User: The target is an Immunity protein 30 domain-containing protein from Bacillales.

Target sequence: MEEWDYNELREYVCEVFTDSVDDGLNSLQAGGRCLYEFANVIEEGETERSVFYLSLLELQLKNGMISSRVYDVAKNIIDNFAVEQYASELNSEEILDLMELVNLLKNNILKIEACIIGE

Starting minibinder sequence: SEIEELKRRMSPSDFDEFMSLLDRLAAAEAEAAANGESPAVRYRIGWARRQIFFLRVKYRDVFRAVSQ

The predicted pose of the binder on its target:
């Protein structure tokens, strides 16, 4: 029995998002499906919550439409990102992968903000 | 055993669900191997894997202990 890991969580978020878009939902609706499906996971711990929201922000950016809800949470995670918060939950390779994701999103912050869809 | 430790430390309903999900996943994977992965079978495999993952996260301390 294998323990859960960073890549597994990201894979499943991507799977739900991609399946939703393939079913005809837009990026905001697909994000809503992810929030619903992973509600219990994001309540289980800060690491899971961070990985979920950063992954979903990346998926919505790639799709070109970003919900303000996802942006607000993910932006806070990015702005307060510190490796030490994750060192007890993630191994060294996972930490580097998470840092790479955070840096990718930081480097695209203006593009991200241009894609936000208000209600 | 690993299963007995899971049974001891998980709620009874969550343990029953976990065992049911393992059976459902195995059945769907066997169908895929025998007949190919139709969209319906792919959905069943994906869904079961995610439900198992959610239980693994909920009980991560237990699963980490038994995997040692």
């Amino acid at each position: 029995m294998e323990e859960w890991d960073y890549n597994e969580l990201r894979e499943y978020v991507c799977e739900v998002f991609t399946d939703s878009v393939d079913d005809g939902l837009n990026s905001l609706q697909a994000g809503g499906r992810c929030l619903y499906e992973f509600a219990n996971v994001i309540e289980e711990g800060e690491t899971e919550r961070s990985v979920f929201y950063l992954s979903l922000l990346e998926l919505q950016l790639k799709n070109g439409m970003i919900s303000s809800r996802v942006y607000d949470v993910a932006k806070n995670i990015i702005d307060n990102f510190a490796v030490e918060q994750y060192a007890s939950e993630l191994n060294s390779e996972e930490i580097l992968d998470l840092m790479e994701l955070v840096n990718l999103l930081k480097n695209n912050i203006l593009k991200i903000e241009a894609c936000i869809i208000g209600e | 055993s690993e299963i007995e430790e899971l049974k001891r430390r998980m709620s009874p309903s969550d343990f029953d669900e976990f065992m049911s999900l393992l059976d459902r996943l195995a059945a769907a994977e066997a169908e895929a191997a025998a007949n190919g992965e139709s969209p319906a079978v792919r959905y069943r495999i994906g869904w079961a894997r995610r439900q198992i993952f959610f239980l693994r996260v909920k009980y991560r301390d237990v699963f980490r202990a038994v995997s040692q």

Expert: Every structure here, like every gain, loss or lack of change in binding, is a computational estimate rather than a measurement.

User: What happens when binder Arg50, in the third helix, goes to Phe?

Expert: Predicted affinity decreases sharply. Arg50 rests against target Tyr12 and Val16 and forms a salt bridge with Glu15, whereas the edited design cannot be placed reliably. Phe offers a nonpolar surface but no charge, so the lost pairing probably matters.

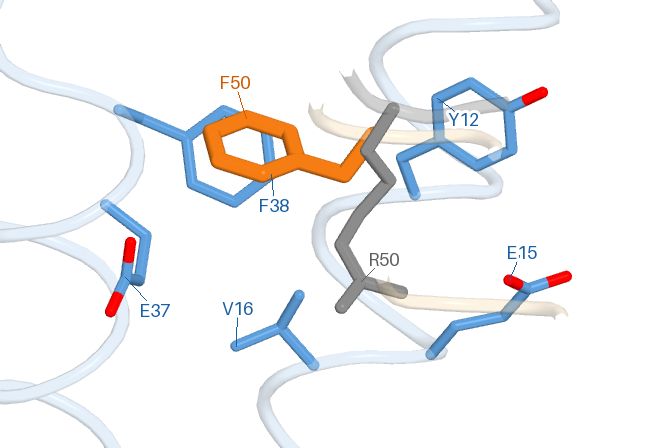
Arg50 to Phe near target Tyr12, Glu15, Val16, Glu37 and Phe38, with the old side chain gray, the new one orange and target residues blue. The close-ups each come from a single predicted structure, whose polar contacts are dashed; the description keeps to bonds found in a majority of the models.

User: And Phe53 to Val, a turn along?

Expert: This design is expected to be a much weaker binder, with no dependable binding arrangement. The Phe53 ring nestles among target Trp4, Glu8, Leu9 and Tyr12. Val is also hydrophobic, but likely too short to fill that largely aromatic patch.

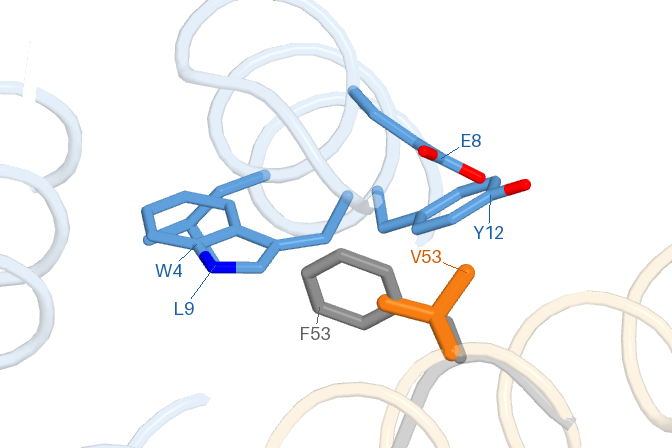
Phe53 to Val, overlaid on the parent's pose, with target Trp4, Glu8, Leu9 and Tyr12.

User: What about Leu6 to Ile, in the first helix?

Expert: Predicted affinity is essentially unchanged. Leu6 only grazes target Met1, and the similarly sized Ile makes no lasting contact, so little seems at stake. The starting design remains the parent sequence.

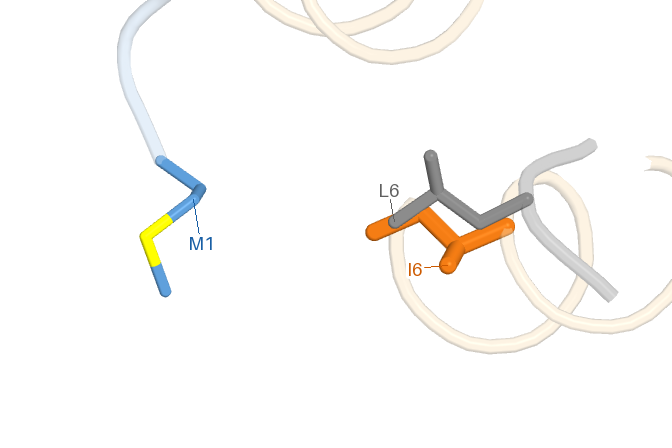
Leu6 to Ile beside target Met1.

User: How does Pro39 to Lys, early in the third helix, fare?

Expert: It is predicted to strengthen binding. Pro39 has no regular contact with the target, while Lys forms a salt bridge with target Asp23. Binder Tyr43 also now leans on Asp19 and hydrogen-bonds to Asp23. A positive charge appears to suit this acidic stretch, and this design becomes the parent sequence.

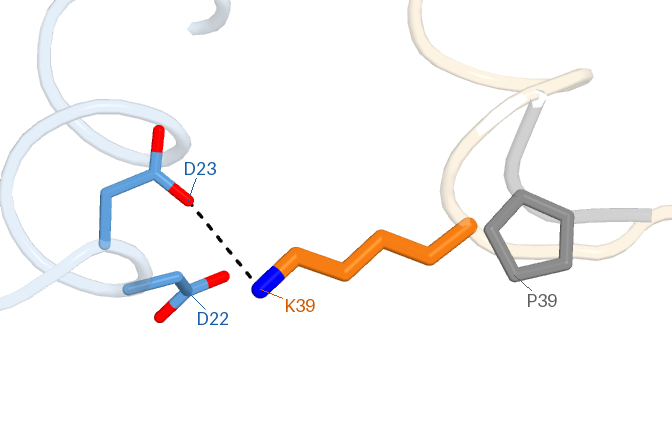
Pro39 to Lys with target Asp22 and Asp23.

User: What if Phe53 and Phe54 both go to Arg?

Expert: Together they are predicted to impair binding severely, leaving the binder's position uncertain. Besides the Phe53 contacts, the design gives up the ring that Phe54 sets against target Glu37, Phe38 and Val41. Charged groups probably suit these mostly nonpolar patches poorly, even on an acidic target, though the edits' effects cannot be separated.

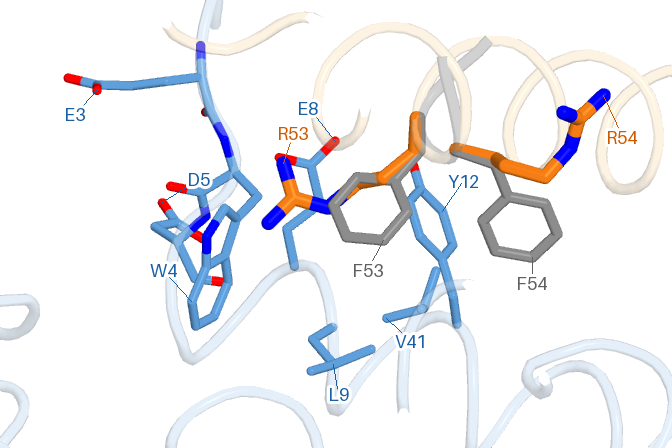
Phe53 to Arg and Phe54 to Arg, overlaid on the parent's pose, with target residues including Trp4, Leu9, Tyr12 and Val41.

User: What do Val57 to Leu and Ser67 to Lys do together?

Expert: Their predicted effect is neutral. Val57 touches target Trp4 and Glu44, while the longer Leu keeps Trp4 and reaches Val41 and Glu48 instead. Ser67 just brushes Glu2, whereas Lys lies against Met1 and hydrogen-bonds to its backbone. Elsewhere, binder Arg56 settles against Glu2 and Arg49 loses touch with Tyr12. Gains and losses may cancel, and neither edit is kept.

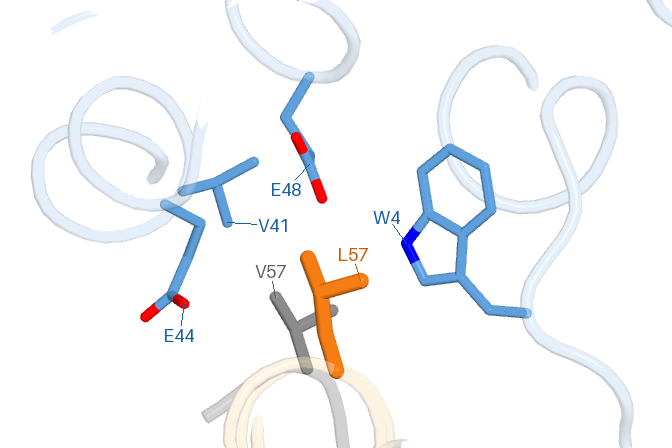
Val57 to Leu with target Trp4, Val41, Glu44 and Glu48.

User: How about Tyr43 to Ala with Arg60 to Met?

Expert: Predicted affinity decreases steeply, and no trustworthy complex emerges. Ala lacks the reach and hydroxyl that Tyr43 uses at target Asp19 and Asp23. Met cannot reproduce Arg60's salt bridge with Glu48 or its hydrogen bond to the Glu44 backbone. Either loss, or both, could be responsible.

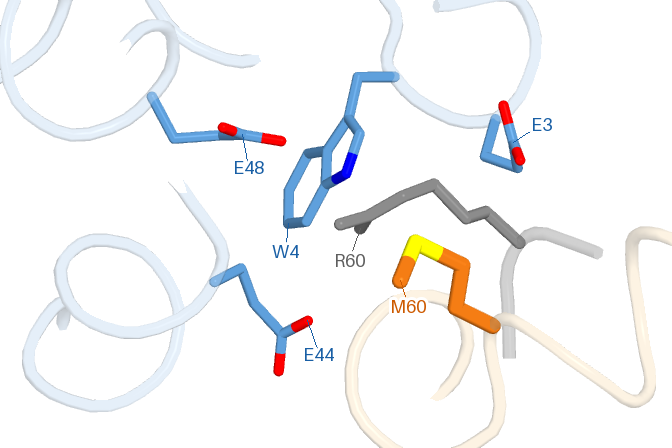
Arg60 to Met with target Glu3, Trp4, Glu44 and Glu48.

User: What does Arg56 to Ile do?

Expert: It is predicted to diminish binding greatly, and the design has no well-defined place on the target. Arg56 pairs with target Glu8 and hydrogen-bonds to the Glu3 backbone. An Ile side chain can do neither, which suggests that this polar anchor near the target's N-terminus is important.

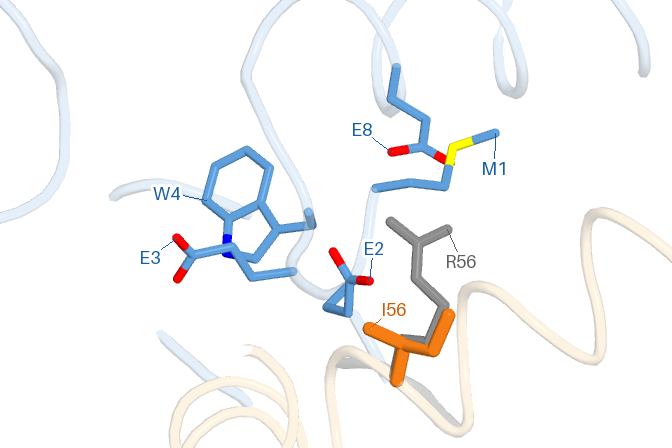
Arg56 to Ile, overlaid on the parent's pose, with target Met1, Glu2, Glu3, Trp4 and Glu8.

User: And Arg49 to Val?

Expert: A far weaker binder is expected, with its placement unresolved. Arg49 lies against target Tyr12, which Val may be too short to reach, and β-branched residues also favor helices less. Contacts alone do not explain so large a drop, since the design with Leu57 and Lys67 loses that contact without a net penalty.

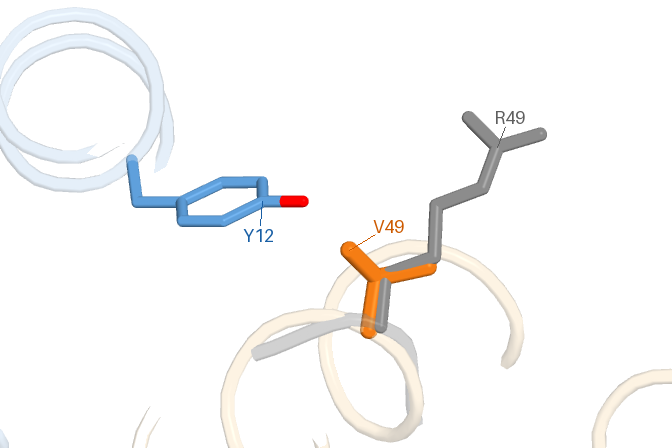
Arg49 to Val, overlaid on the parent's pose, with target Tyr12.

User: What comes of Ser67 to Asn, near the C-terminus?

Expert: Predicted affinity stays about level. Asn trades a glancing contact with target Glu2 for a hydrogen bond to the Met1 backbone. A bond between exposed chain ends probably adds little, as water competes for it. Ser67 stays.

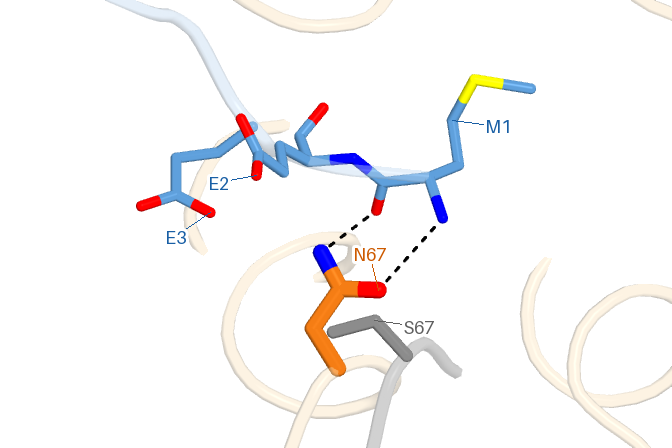
Ser67 to Asn with target Met1, Glu2 and Glu3.

User: What about Phe18 to Tyr, in the second helix?

Expert: No appreciable change in binding is predicted. Phe18 has no consistent target contact in the parent sequence, while Tyr rests on target Met1. Either ring seems acceptable at this edge of the interface, and Phe is retained.

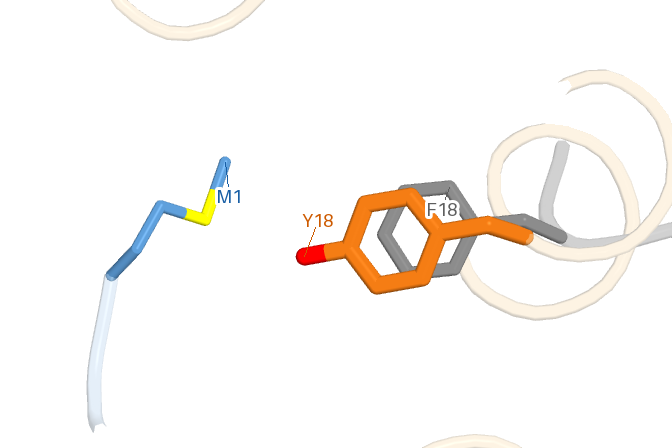
Phe18 to Tyr beside target Met1.

User: How do Tyr43 to Arg and Asp61 to Glu fare together?

Expert: The pair is predicted to boost binding. Tyr43 touches target Asp19 and hydrogen-bonds to Asp23. Arg still lies against Asp19, hydrogen-bonds to its backbone and forms salt bridges with both aspartates. Neither Asp nor Glu at 61 engages the target steadily, so Arg43 is the likelier cause, although no design isolates it. Both edits enter the parent sequence.

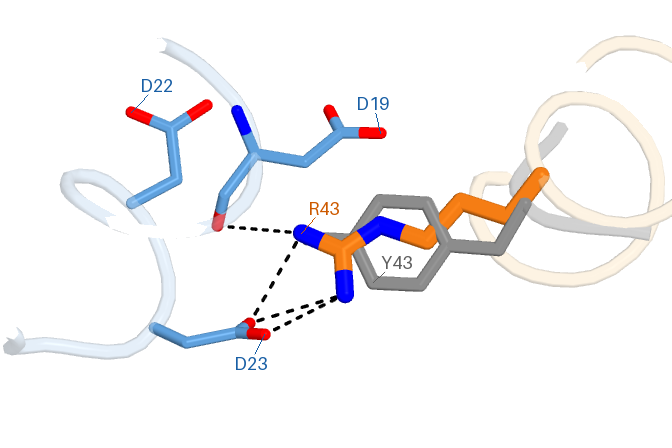
Tyr43 to Arg with target Asp19, Asp22 and Asp23.

User: What happens with binder Glu2 to Lys, in the first helix?

Expert: Predicted affinity hardly moves, and the edit is dropped. Neither residue holds a contact with the target, so added positive charge seems to need an acidic partner within reach.

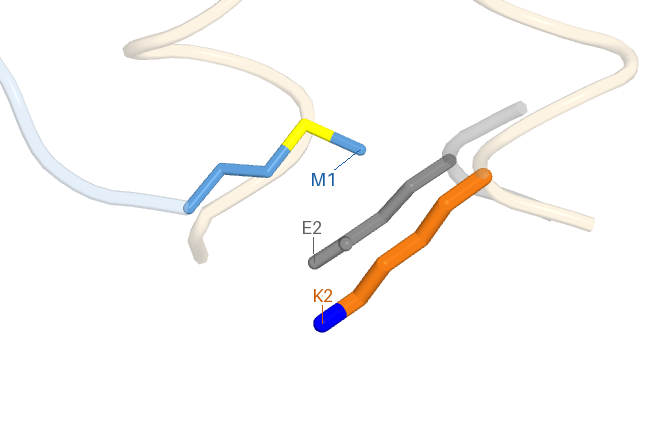
Binder Glu2 to Lys with target Met1.

User: And Ser11 to Ala, in the loop after that helix?

Expert: Binding is predicted to be much the same. Both side chains sit away from the target, so removing the hydroxyl costs no interface contact. Ser11 remains.

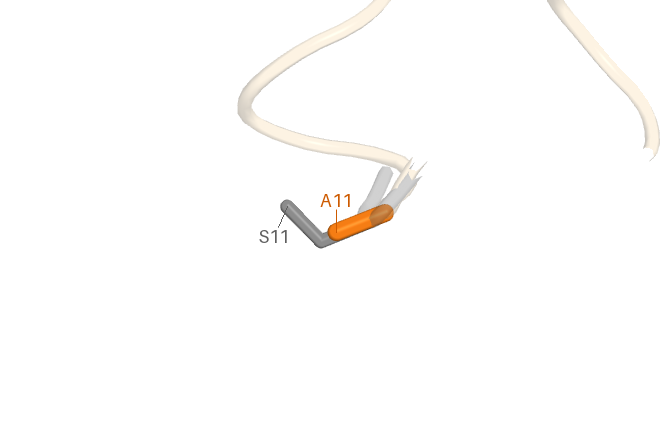
Ser11 to Ala, with no target residue near enough to draw.

User: What about Arg42 to Glu with Phe54 to His?

Expert: These edits are predicted to weaken binding substantially, with no convincing fit to the target. Arg42 forms a salt bridge with target Asp19, which Glu would likely repel. His is smaller and more polar than Phe, so it may cover Glu37, Phe38 and Val41 less well. Each edit's share is unknown.

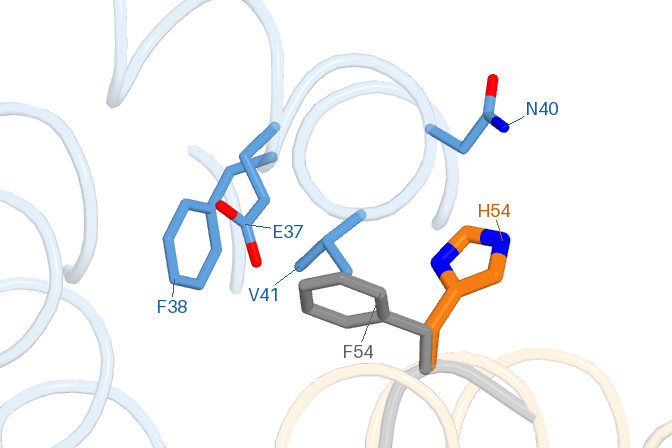
Phe54 to His, overlaid on the parent's pose, with target Glu37, Phe38, Asn40 and Val41.

User: What of Ser13 to Ala, in the second helix, with Ser67 to Asn?

Expert: This design is expected to bind about as well as the parent sequence. Position 13 makes no sustained contact either way, and both Ser and Asn at 67 merely skim target Met1. The backbone hydrogen bond seen earlier with Asn does not recur. Neither edit is carried forward.

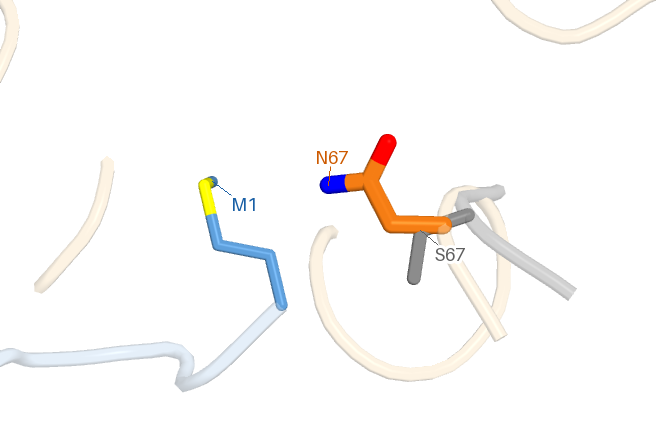
Ser67 to Asn beside target Met1.

User: And Arg60 to Glu?

Expert: Predicted affinity decreases markedly, and the binder's placement becomes unreliable. In the parent sequence, Arg60 forms salt bridges with target Glu44 and Glu48 and hydrogen-bonds to the Glu44 backbone. Glu removes those links and probably adds repulsion. Along with the design carrying Met60, this points to a need for positive charge here.

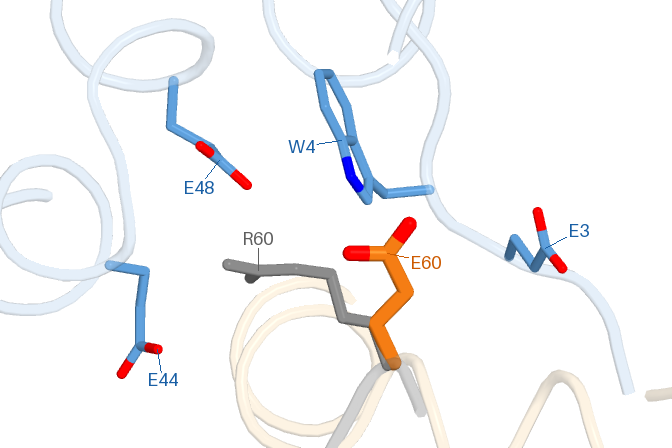
Arg60 to Glu, overlaid on the parent's pose, with target Glu3, Trp4, Glu44 and Glu48.

User: Which design comes out best overall?

Expert: The one combining Pro39 to Lys, Tyr43 to Arg and Asp61 to Glu. It is expected to be a much stronger binder than the starting design, and its interface is modelled with confidence.

Final sequence: SEIEELKRRMSPSDFDEFMSLLDRLAAAEAEAAANGESKAVRRRIGWARRQIFFLRVKYREVFRAVSQ

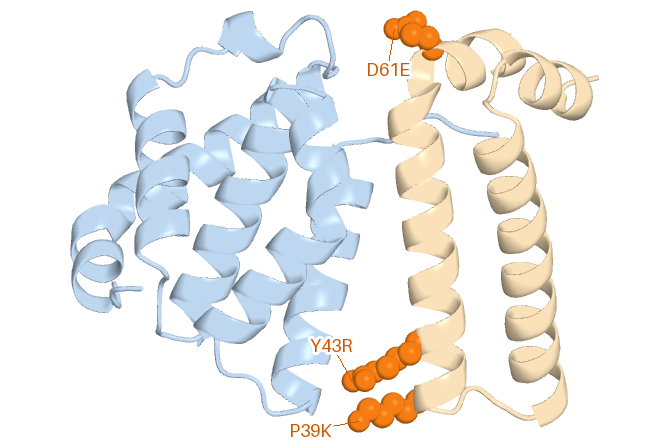
The final complex, with the target pale blue, the binder pale orange and side chains that differ from the start as orange spheres.

User: What does this target want from a binder?

Expert: The predictions favor a helix with a hydrophobic center surrounded by long, positive side chains. On the binder's third helix, Phe53 covers target Trp4, Leu9 and Tyr12, and Phe54 meets Phe38 and Val41, though Phe54 is never edited alone. Val57 adds contact with Trp4, and Leu appears tolerable there.

Around that center, they favor Arg50 for target Glu15 and Glu37, Arg56 for Glu8 and the nearby backbone, Arg60 for Glu44 and Glu48, and Arg49 against Tyr12. Binder Arg64 also pairs with Glu3, but is untested.

The predicted gains come from designs that add positive charge facing target Asp19 and Asp23. Arg42 and Arg43 make those salt bridges in the final model, while the earlier Lys39 bridge is no longer evident.

The predictions argue against shrinking the central rings or making them polar, and against replacing the interface arginines with nonpolar or acidic residues. The edits tried in the first two helices, the loop between them and position 67 make little predicted difference.